# Side-chain swaps in a nanobody against a Neptunomonas phosphatase

A phenylalanine in one of the target's loops is the most distinctive residue of this site, with several side chains of the starting nanobody gathered around it. The target is a protein-tyrosine-phosphatase from Neptunomonas. All structures and binding effects described here are computed, and none is measured.

Target sequence: MLRRIFEKVLKSEPESKVLVVCMENICRSPMAEGALKRQLELAGVGTRVKVESAGVIVSAPRSLPDVRAVSVSQTWNIDIRKVRSRKISTEDFFDYDYILAADQPVLNKLIAIKPANAHAVLSLFLTFAGNNEHADLPDPYFGTRAGFETIMDLIGGAAPSIVDRIVQEKLTPKG

Starting nanobody sequence: QVQLQESGGGLVQAGGSLRLSCAASGNPSALLNIGWYRQAPGKEREFVAAIRVLYEDLYADSVKGRFTISRDNAKNTVYLQMNSLKPEDTAVYYCASGPGRYWGQGTQVTVSS

The predicted pose of the binder on its target:
């Protein structure tokens, strides 16, 4: 009885948490959150890793994702319509193992606001996937749908490597 | 609630200059992310320039070197300085804040040849 209750509690809590961060949390980071969630499900570890997204400067909290982000994600069978924008908080640096920035300006802001005693690993999203250290997810907001398609290609291409790394670092049976 | 008001349009000779203003009221965060767009008669609205926190200013290729976007936080206003104006710059100019949620009413710029 007591052992089964204890095992149920452990099983319901994720073994790792990942936060994807862009500027406003309406384009790049909702798309990346959706892609990582789908990749975790495909890898059979969807309940073991929690993925969320946030923004560093959110002018309109609780906003829906950009309609172009929603539309492009849907063509990849990714549904981001339930995401609501929020600003990153101090608590996030203690709650998440990995905080992945869409681009260098966002990463610089995260480094500047991270508490000294927080252990979250900060990285660029594409760098964490094993891409070029200077590879950014360009901000698509002021462009056209084509920019969103380009971003989705980059995100979708990176998601398997990101998930593989998290599984290897946090979910290994020997670990 | 954010309200945006464009001003500073008018009639100017080719080669002249104008400065457009985008004043925001309501949410102070409205000025963090301001884009300028323009729409000529019979054409689709097109991007002109943007100013955002953390990023360098962004310009359409057609206006680079001629237009400058700037911000005056004390006046809660974003400016578009337009130099070396061409007849092709004739349009209604709009400012927009955030995810395209808040548009101004537009200001007419007419450049005579």
């Amino acid at each position: 009885m007591l052992r089964r209750i204890f095992e149920k509690v452990l099983k319901s809590e994720p073994e790792s948490k990942v936060l994807v961060v862009c500027m406003e949390n309406i384009c790049r980071s909702p798309m990346a959150e959706g892609a990582l969630k789908r990749q975790l499900e495909l890898a059979g570890v969807g309940t073991r890793v929690k993925v969320e997204s946030a923004g560093v400067i959110v002018s309109a909290p609780r906003s829906l994702p950009d309609v172009r982000a929603v539309s492009v994600s849907q063509t990849w069978n990714i549904d981001i319509r339930k995401v609501r924008s929020r600003k990153i908080s101090t608590e996030d640096f203690f709650d998440y193992d990995y905080i992945l920035a869409a681009d260098q300006p966002v990463l610089n802001k995260l480094i500047a606001i991270k508490p000294a005693n927080a252990h979250a690993v900060l990285s660029l999203f594409l760098t964490f996937a094993g891409n070029n250290e200077h590879a950014d997810l360009p901000d698509p907001y002021f462009g056209t749908r084509a920019g969103f398609e380009t971003i989705m290609d980059l995100i979708g291409g990176a998601a398997p490597s990101i998930v593989d790394r998290i599984v290897q670092e946090k979910l290994t049976p020997k670990g | 609630q954010v309200q945006l008001q464009e001003s500073g349009g008018g009639l100017v000779q080719a080669g002249g200059s104008l400065r457009l203003s985008c004043a925001a009221s309501g949410n102070p965060s409205a000025l963090l992310n301001i884009g300028w767009y323009r729409q000529a008669p019979g054409k689709e609205r097109e991007f002109v320039a943007a100013i955002r926190v953390l990023y360098e200013d962004l310009y359409a290729d057609s206006v680079k070197g001629r237009f400058t976007i700037s911000r005056d936080n004390a006046k809660n206003t974003v400016y578009l300085q337009m130099n070396s104006l061409k007849p092709e710059d004739t349009a209604v100019y709009y400012c927009a804040s955030g995810p395209g949620r808040y548009w101004g009413q537009g200001t007419q710029v007419t450049v005579s040849s």

Numbering runs sequentially along each chain and follows no antibody scheme. The phenylalanine is target F142, and binder Y37, F47, A50, R52 and L58 rest against it. The binder's CDR1 lies along target I57 and S59, CDR2 reaches R28, D103 and D139, and the CDR3 backbone hydrogen-bonds to target Y141. Each round modifies the best design so far, called the template, and is compared with it. Every swap is in the binder.

## Round 1: Y55I and R101A

Y55, in CDR2, lies against target M23, D103 and P105 and hydrogen-bonds to R28 and D103. R101, in CDR3, only grazes target S63 and L64.

The pair is flagged for a large possible loss of affinity and is discarded. No reliable complex emerges. Isoleucine has neither the ring nor the hydroxyl of tyrosine, a plausible cause, but the effect of R101A cannot be separated.

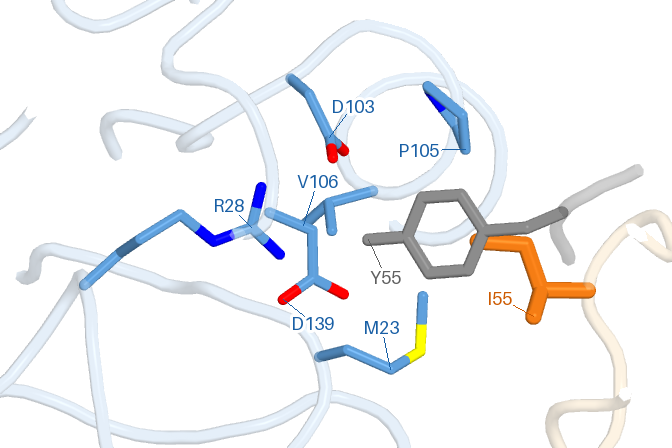
Close-up of Y55I near target M23, R28, D103 and P105, with the old side chain gray, the new one orange and target residues blue. Here and below, any dashes link polar atoms that lie close in one sampled model; the discussion ignores those that don't recur across predictions.

## Round 2: L54F

L54, in CDR2, rests against K109 on a target helix.

Provided L54F is present, the binder's hold is predicted to loosen greatly, so leucine stays. The binder cannot be placed with confidence. A rigid ring may fit poorly where a smaller aliphatic side chain sits.

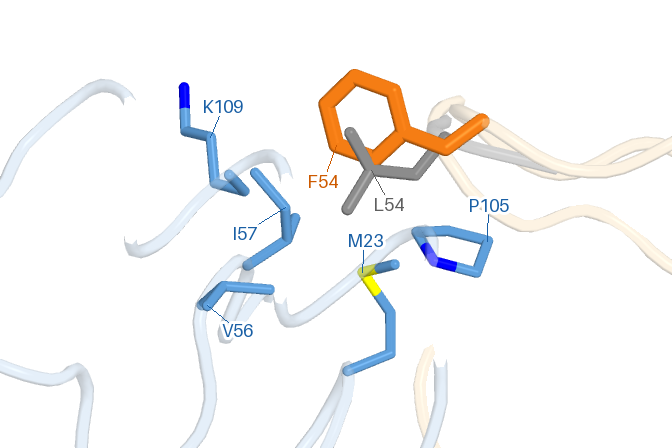
Close-up of L54F with target M23, V56, I57, P105 and K109.

## Round 3: L54F and L58E

The phenylalanine swap recurs alongside one at CDR2 L58, which contacts target F142. L54 touches target K109, as before.

In the model, this variant seems to bind far less strongly than the template, and it is dropped. Its position is again uncertain. A carboxylate is an unlikely partner for the F142 ring, but L54F alone fares similarly, so the cost of L58E is unknown.

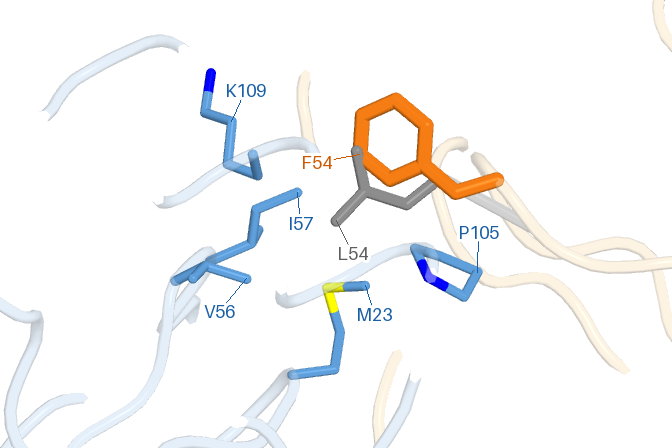
Close-up of L54F in the double variant, with target M23, I57, P105 and K109.

## Round 4: S29D

S29, in CDR1, sits against target S59.

Per the model, S29D probably enhances recognition of the target, and it enters the template. D29 only brushes target V58, S59 and K87. Elsewhere, binder L54 gains target V106 and binder Y102 gains A60, while binder V53 leaves I57. Attraction between aspartate and K87 may help, although such faint contacts do not establish it.

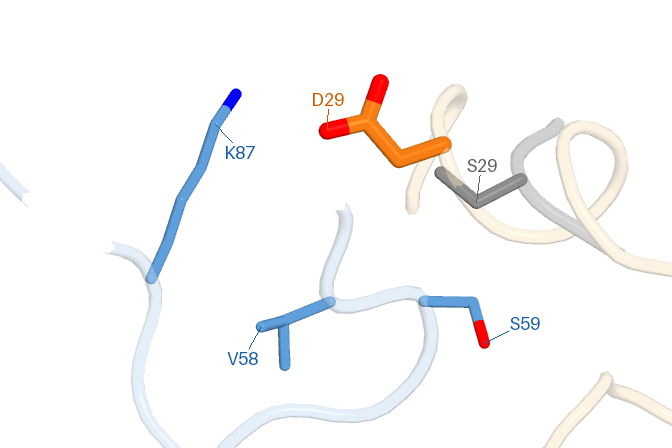
Close-up of S29D with target V58, S59 and K87.

## Round 5: D29G

This swap removes the side chain that lies loosely beside target V58, S59 and K87.

Computationally, the glycine variant binds unfavorably compared with the template, which keeps D29. G29 barely reaches S59. Binder V53 and L54 gain target I57 and binder P99 gains S63, but binder L32 loses I57 and L54 leaves P105 and V106. Losing the charge near K87, or making CDR1 more flexible, could underlie the shift.

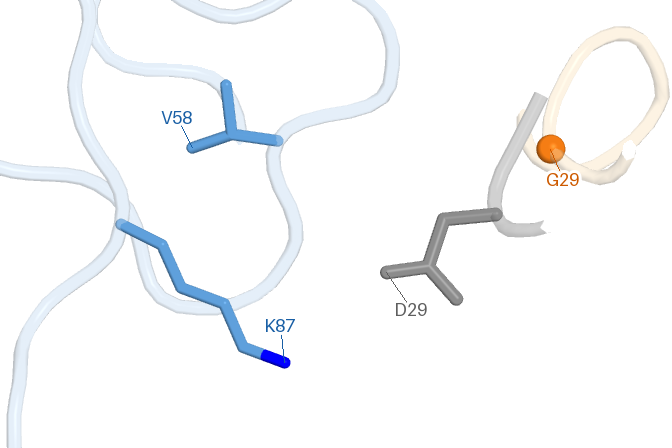
Close-up of D29G with target V58 and K87.

## Round 6: L54Y

In the current template, L54 nestles against target M23, P105, V106 and K109.

The swap draws a flag for possible affinity loss and is set aside. Y54 contacts M23 and I57 but not the helix, and binder Y55 loses its hydrogen bond to target R28. New contacts from CDR1 and binder P99 apparently do not compensate. Together with L54F, this suggests that an aromatic ring is too bulky here.

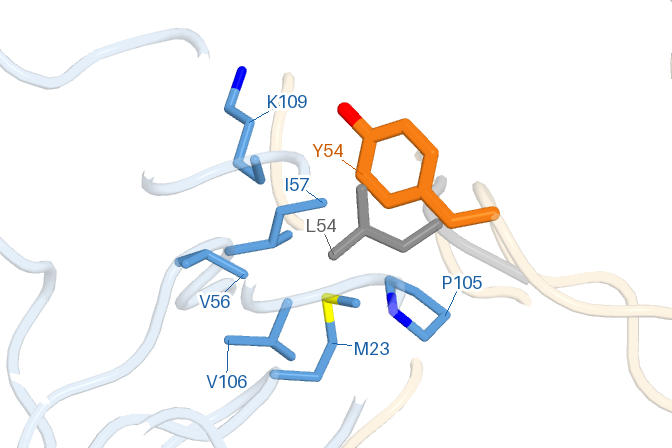
Close-up of L54Y with target M23, I57, P105, V106 and K109.

## Round 7: V53A

V53, in CDR2, has no persistent contact with the target in this template.

With V53A present, the binder's hold is expected to tighten, and the swap is carried forward. A53 settles against target I57. Binder D29 also reaches I57, and both it and binder N27 now hydrogen-bond to the backbone of target V58. The smaller side chain probably lets CDR1 and CDR2 approach this loop more closely.

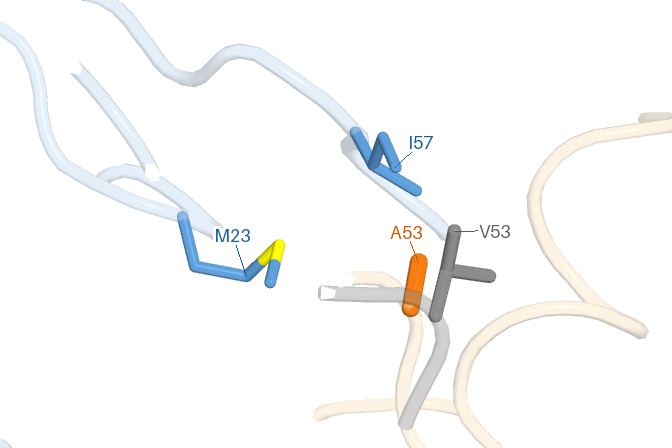
Close-up of V53A with target M23 and I57.

## Round 8: L58V and S97R

L58 lies against target F142, while S97, in CDR3, skims target S59.

The modelled variant appears to bind much less strongly than the template, and neither swap is kept. V58 of the binder makes no lasting contact. R97 hydrogen-bonds to the target S59 backbone, but binder N27 loses its bonds to target V58 and S59, and binder D29 leaves I57. Valine may be too short to reach F142, and arginine may displace CDR1; either or both could be responsible.

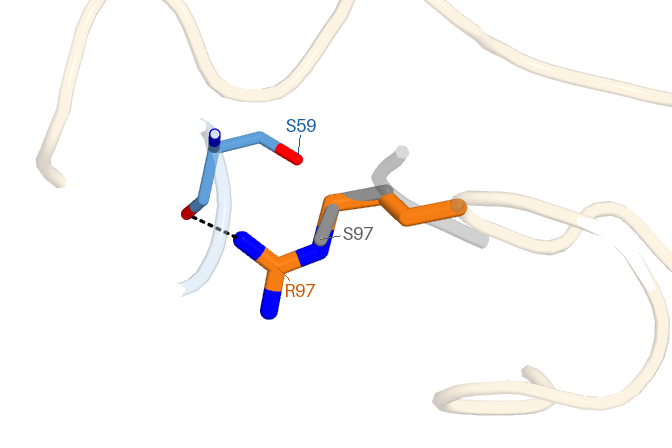
Close-up of S97R with target S59.

## Round 9: L32M and P99T

L32, in CDR1, contacts target I57. P99, in CDR3, touches target I26 and makes a backbone hydrogen bond to Y141.

The model indicates that the pair probably improves recognition, and both swaps join the template. M32 keeps the I57 contact. T99 gives up the Y141 bond but lies against target E24, I26 and S63, hydrogen-bonding to S63. Binder N27 also gains target P61, and binder Y55 gains D139. Threonine's hydroxyl plausibly suits these polar surroundings, but neither swap is tested alone.

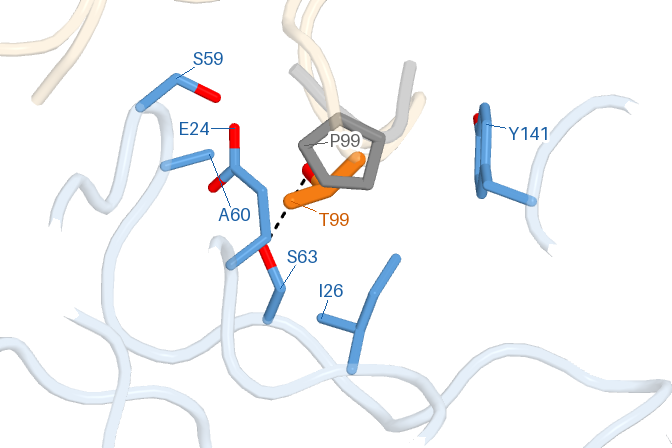
Close-up of P99T with target E24, I26, S63 and Y141.

## Round 10: D29V

D29 now contacts target I57, V58 and K87, with a hydrogen bond to the V58 backbone and a salt bridge to K87.

The valine variant is computed to bind far less favorably than the template and is rejected. V29 has no stable partner, and binder N27 loses its contacts with target V58, S59 and P61. Valine can supply neither polar interaction, which suggests that aspartate anchors this stretch of CDR1.

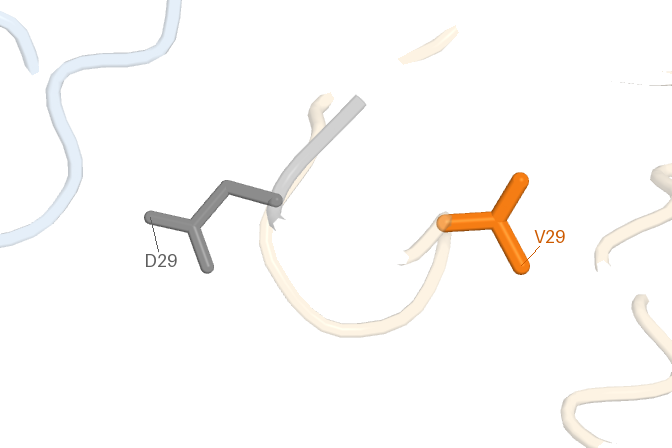
Close-up of D29V, with the previous binder superposed on the new pose.

## Round 11: R52M and S97L

R52, in CDR2, forms a salt bridge with target D139 and rests on F142. S97 lightly touches target S59 and A60.

This pair is flagged for a possible drop in affinity, and the template is unchanged. M52 retains F142 but cannot form the salt bridge, while L97 meets S59. CDR3 gains contacts with target Y141 and L64, but CDR1 loses some with V58, P61 and K87. The missing charge is one likely cost. Bulk at 97 may be another, since S97R also accompanies CDR1 losses.

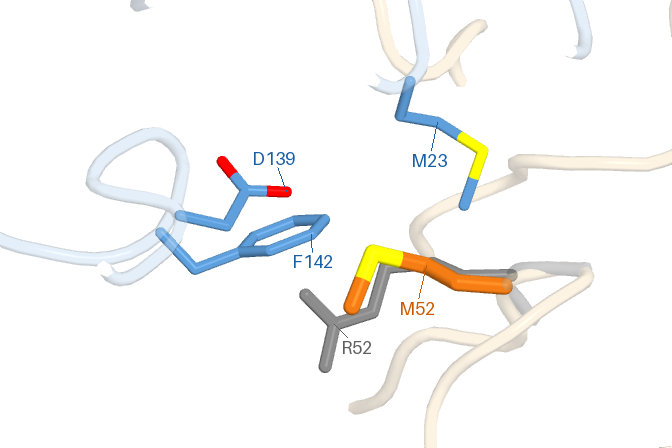
Close-up of R52M with target M23, D139 and F142.

## Round 12: A30V and G100K

A30, in CDR1, grazes target S59, and G100, in CDR3, grazes target Y141.

With both swaps present, the predicted grip stays about the same, and neither is adopted. V30 sits more fully against S59, whereas K100 remains marginal. Binder N27 loses target P61, and binder N33 loses packing on E24 and a bond to the I57 backbone. These peripheral positions may be tolerant, or opposing effects may cancel.

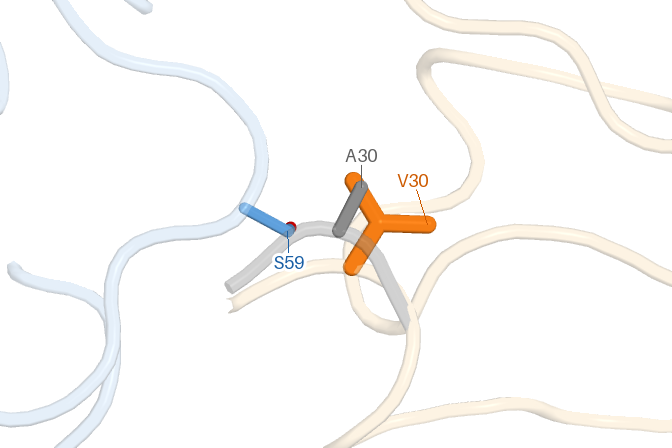
Close-up of A30V with target S59.

## Round 13: D29K and A53L

D29 bonds to the target V58 backbone and pairs with K87. A53 fits against target M23 and I57.

By prediction, the variant binds far more weakly than the template, so it is abandoned. No dependable pose results. Lysine could repel K87, and leucine adds bulk where trimming valine is favored. Both explanations agree with earlier rounds, but their shares are unresolved.

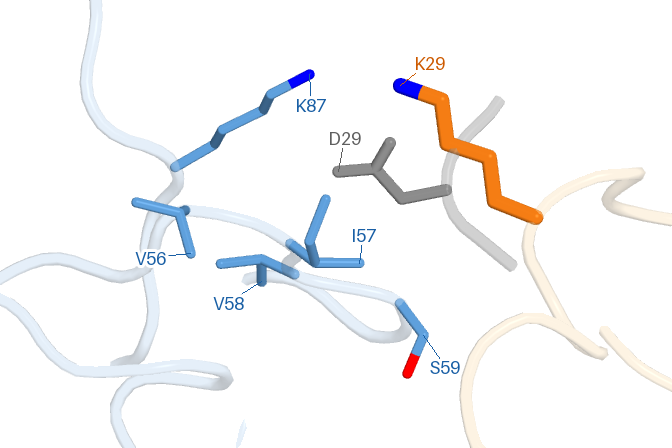
Close-up of D29K with target I57, V58, S59 and K87.

## Round 14: R101Q

R101 now runs along target A60, R62 and S63, hydrogen-bonding to the backbone of P61 and R62.

According to the model, R101Q probably leaves recognition intact; the template retains arginine. Q101 keeps contact with A60 and S63 without the hydrogen bonds. Those bonds, and the positive charge, therefore seem to contribute little.

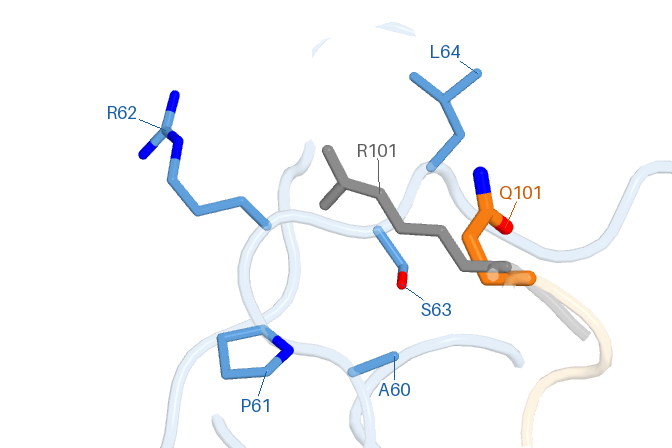
Close-up of R101Q with target A60, P61, R62 and S63.

## Round 15: G98Y

G98, in CDR3, hydrogen-bonds through its backbone to target S59.

In the computation, G98Y binds less favorably than the template and is not retained. Y98 contacts target M23, E24, Y141 and F142, with a hydrogen bond to D139 and a backbone bond to Y141. However, the S59 bond disappears, binder N33 loses its bond to target I57, binder A53 leaves M23, and binder T99 leaves E24. The ring apparently gains its contacts by displacing its neighbors.

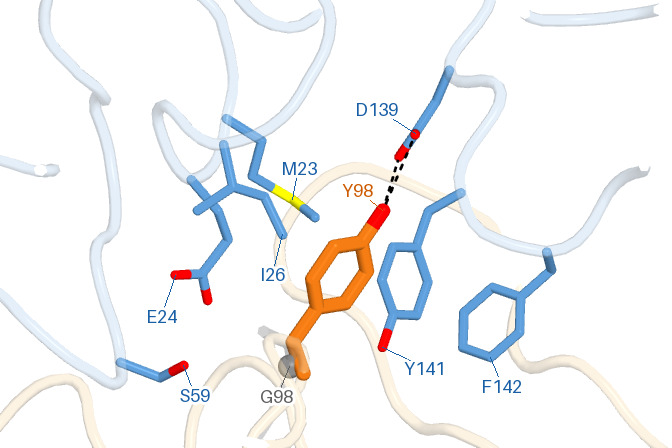
Close-up of G98Y with target M23, E24, S59, D139, Y141 and F142.

## Round 16: D29E and G98E

D29 engages target I57, V58 and K87, and the G98 backbone bonds to target S59.

The pair carries a flag for possible affinity loss and is left out. E29 preserves the K87 salt bridge but loses I57 and V58, and binder N27 detaches from the same loop. E98 contacts target Y141 but brings negative charge close to E24 and D139. Excess length at 29 and repulsion at 98 are both plausible, and neither is isolated.

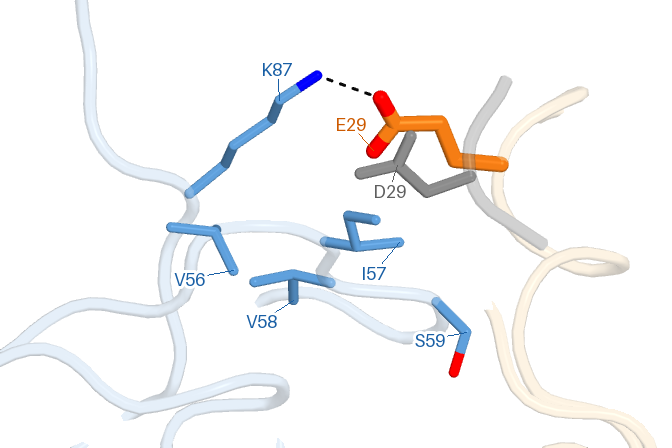
Close-up of D29E with target I57, V58, S59 and K87.

## The resulting design

The best design overall carries S29D, L32M, V53A and P99T. It is predicted to bind far better than the starting nanobody, and its interface is modelled with confidence.

Final sequence: QVQLQESGGGLVQAGGSLRLSCAASGNPDALMNIGWYRQAPGKEREFVAAIRALYEDLYADSVKGRFTISRDNAKNTVYLQMNSLKPEDTAVYYCASGTGRYWGQGTQVTVSS

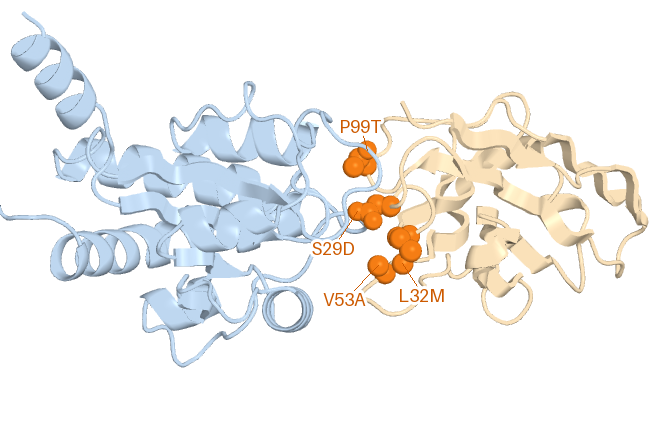
The whole final complex, with the target pale blue, the binder pale orange and side chains that differ from the start as orange spheres.

## What the predictions favor against this target

Along the target loop around V58, the predictions favor aspartate at binder position 29. It reaches both the V58 backbone and K87, and appears to hold binder N27 in place. A small side chain at binder 53, alanine, suits target M23 and I57, and leucine at 54 fits between these residues and the P105 helix.

The design retains binder Y55 against target R28 and D103, binder R52 against D139, and binder F47, A50 and L58 around F142. The support for Y55, R52 and L58 comes from contacts and paired swaps only. Binder M32 and T99 are favored as a pair, supplying a nonpolar partner for target I57 and a hydrogen bond to S63. Glycine remains preferred at binder 98, while 101 accepts glutamine and 30 and 100 tolerate a joint change.

The predictions argue against aromatic rings at binder 54 and 98, and against glycine or valine at 29. Less certainly, they disfavor lysine or glutamate at 29, bulk at 53 or 97, and negative charge beside target E24 and D139.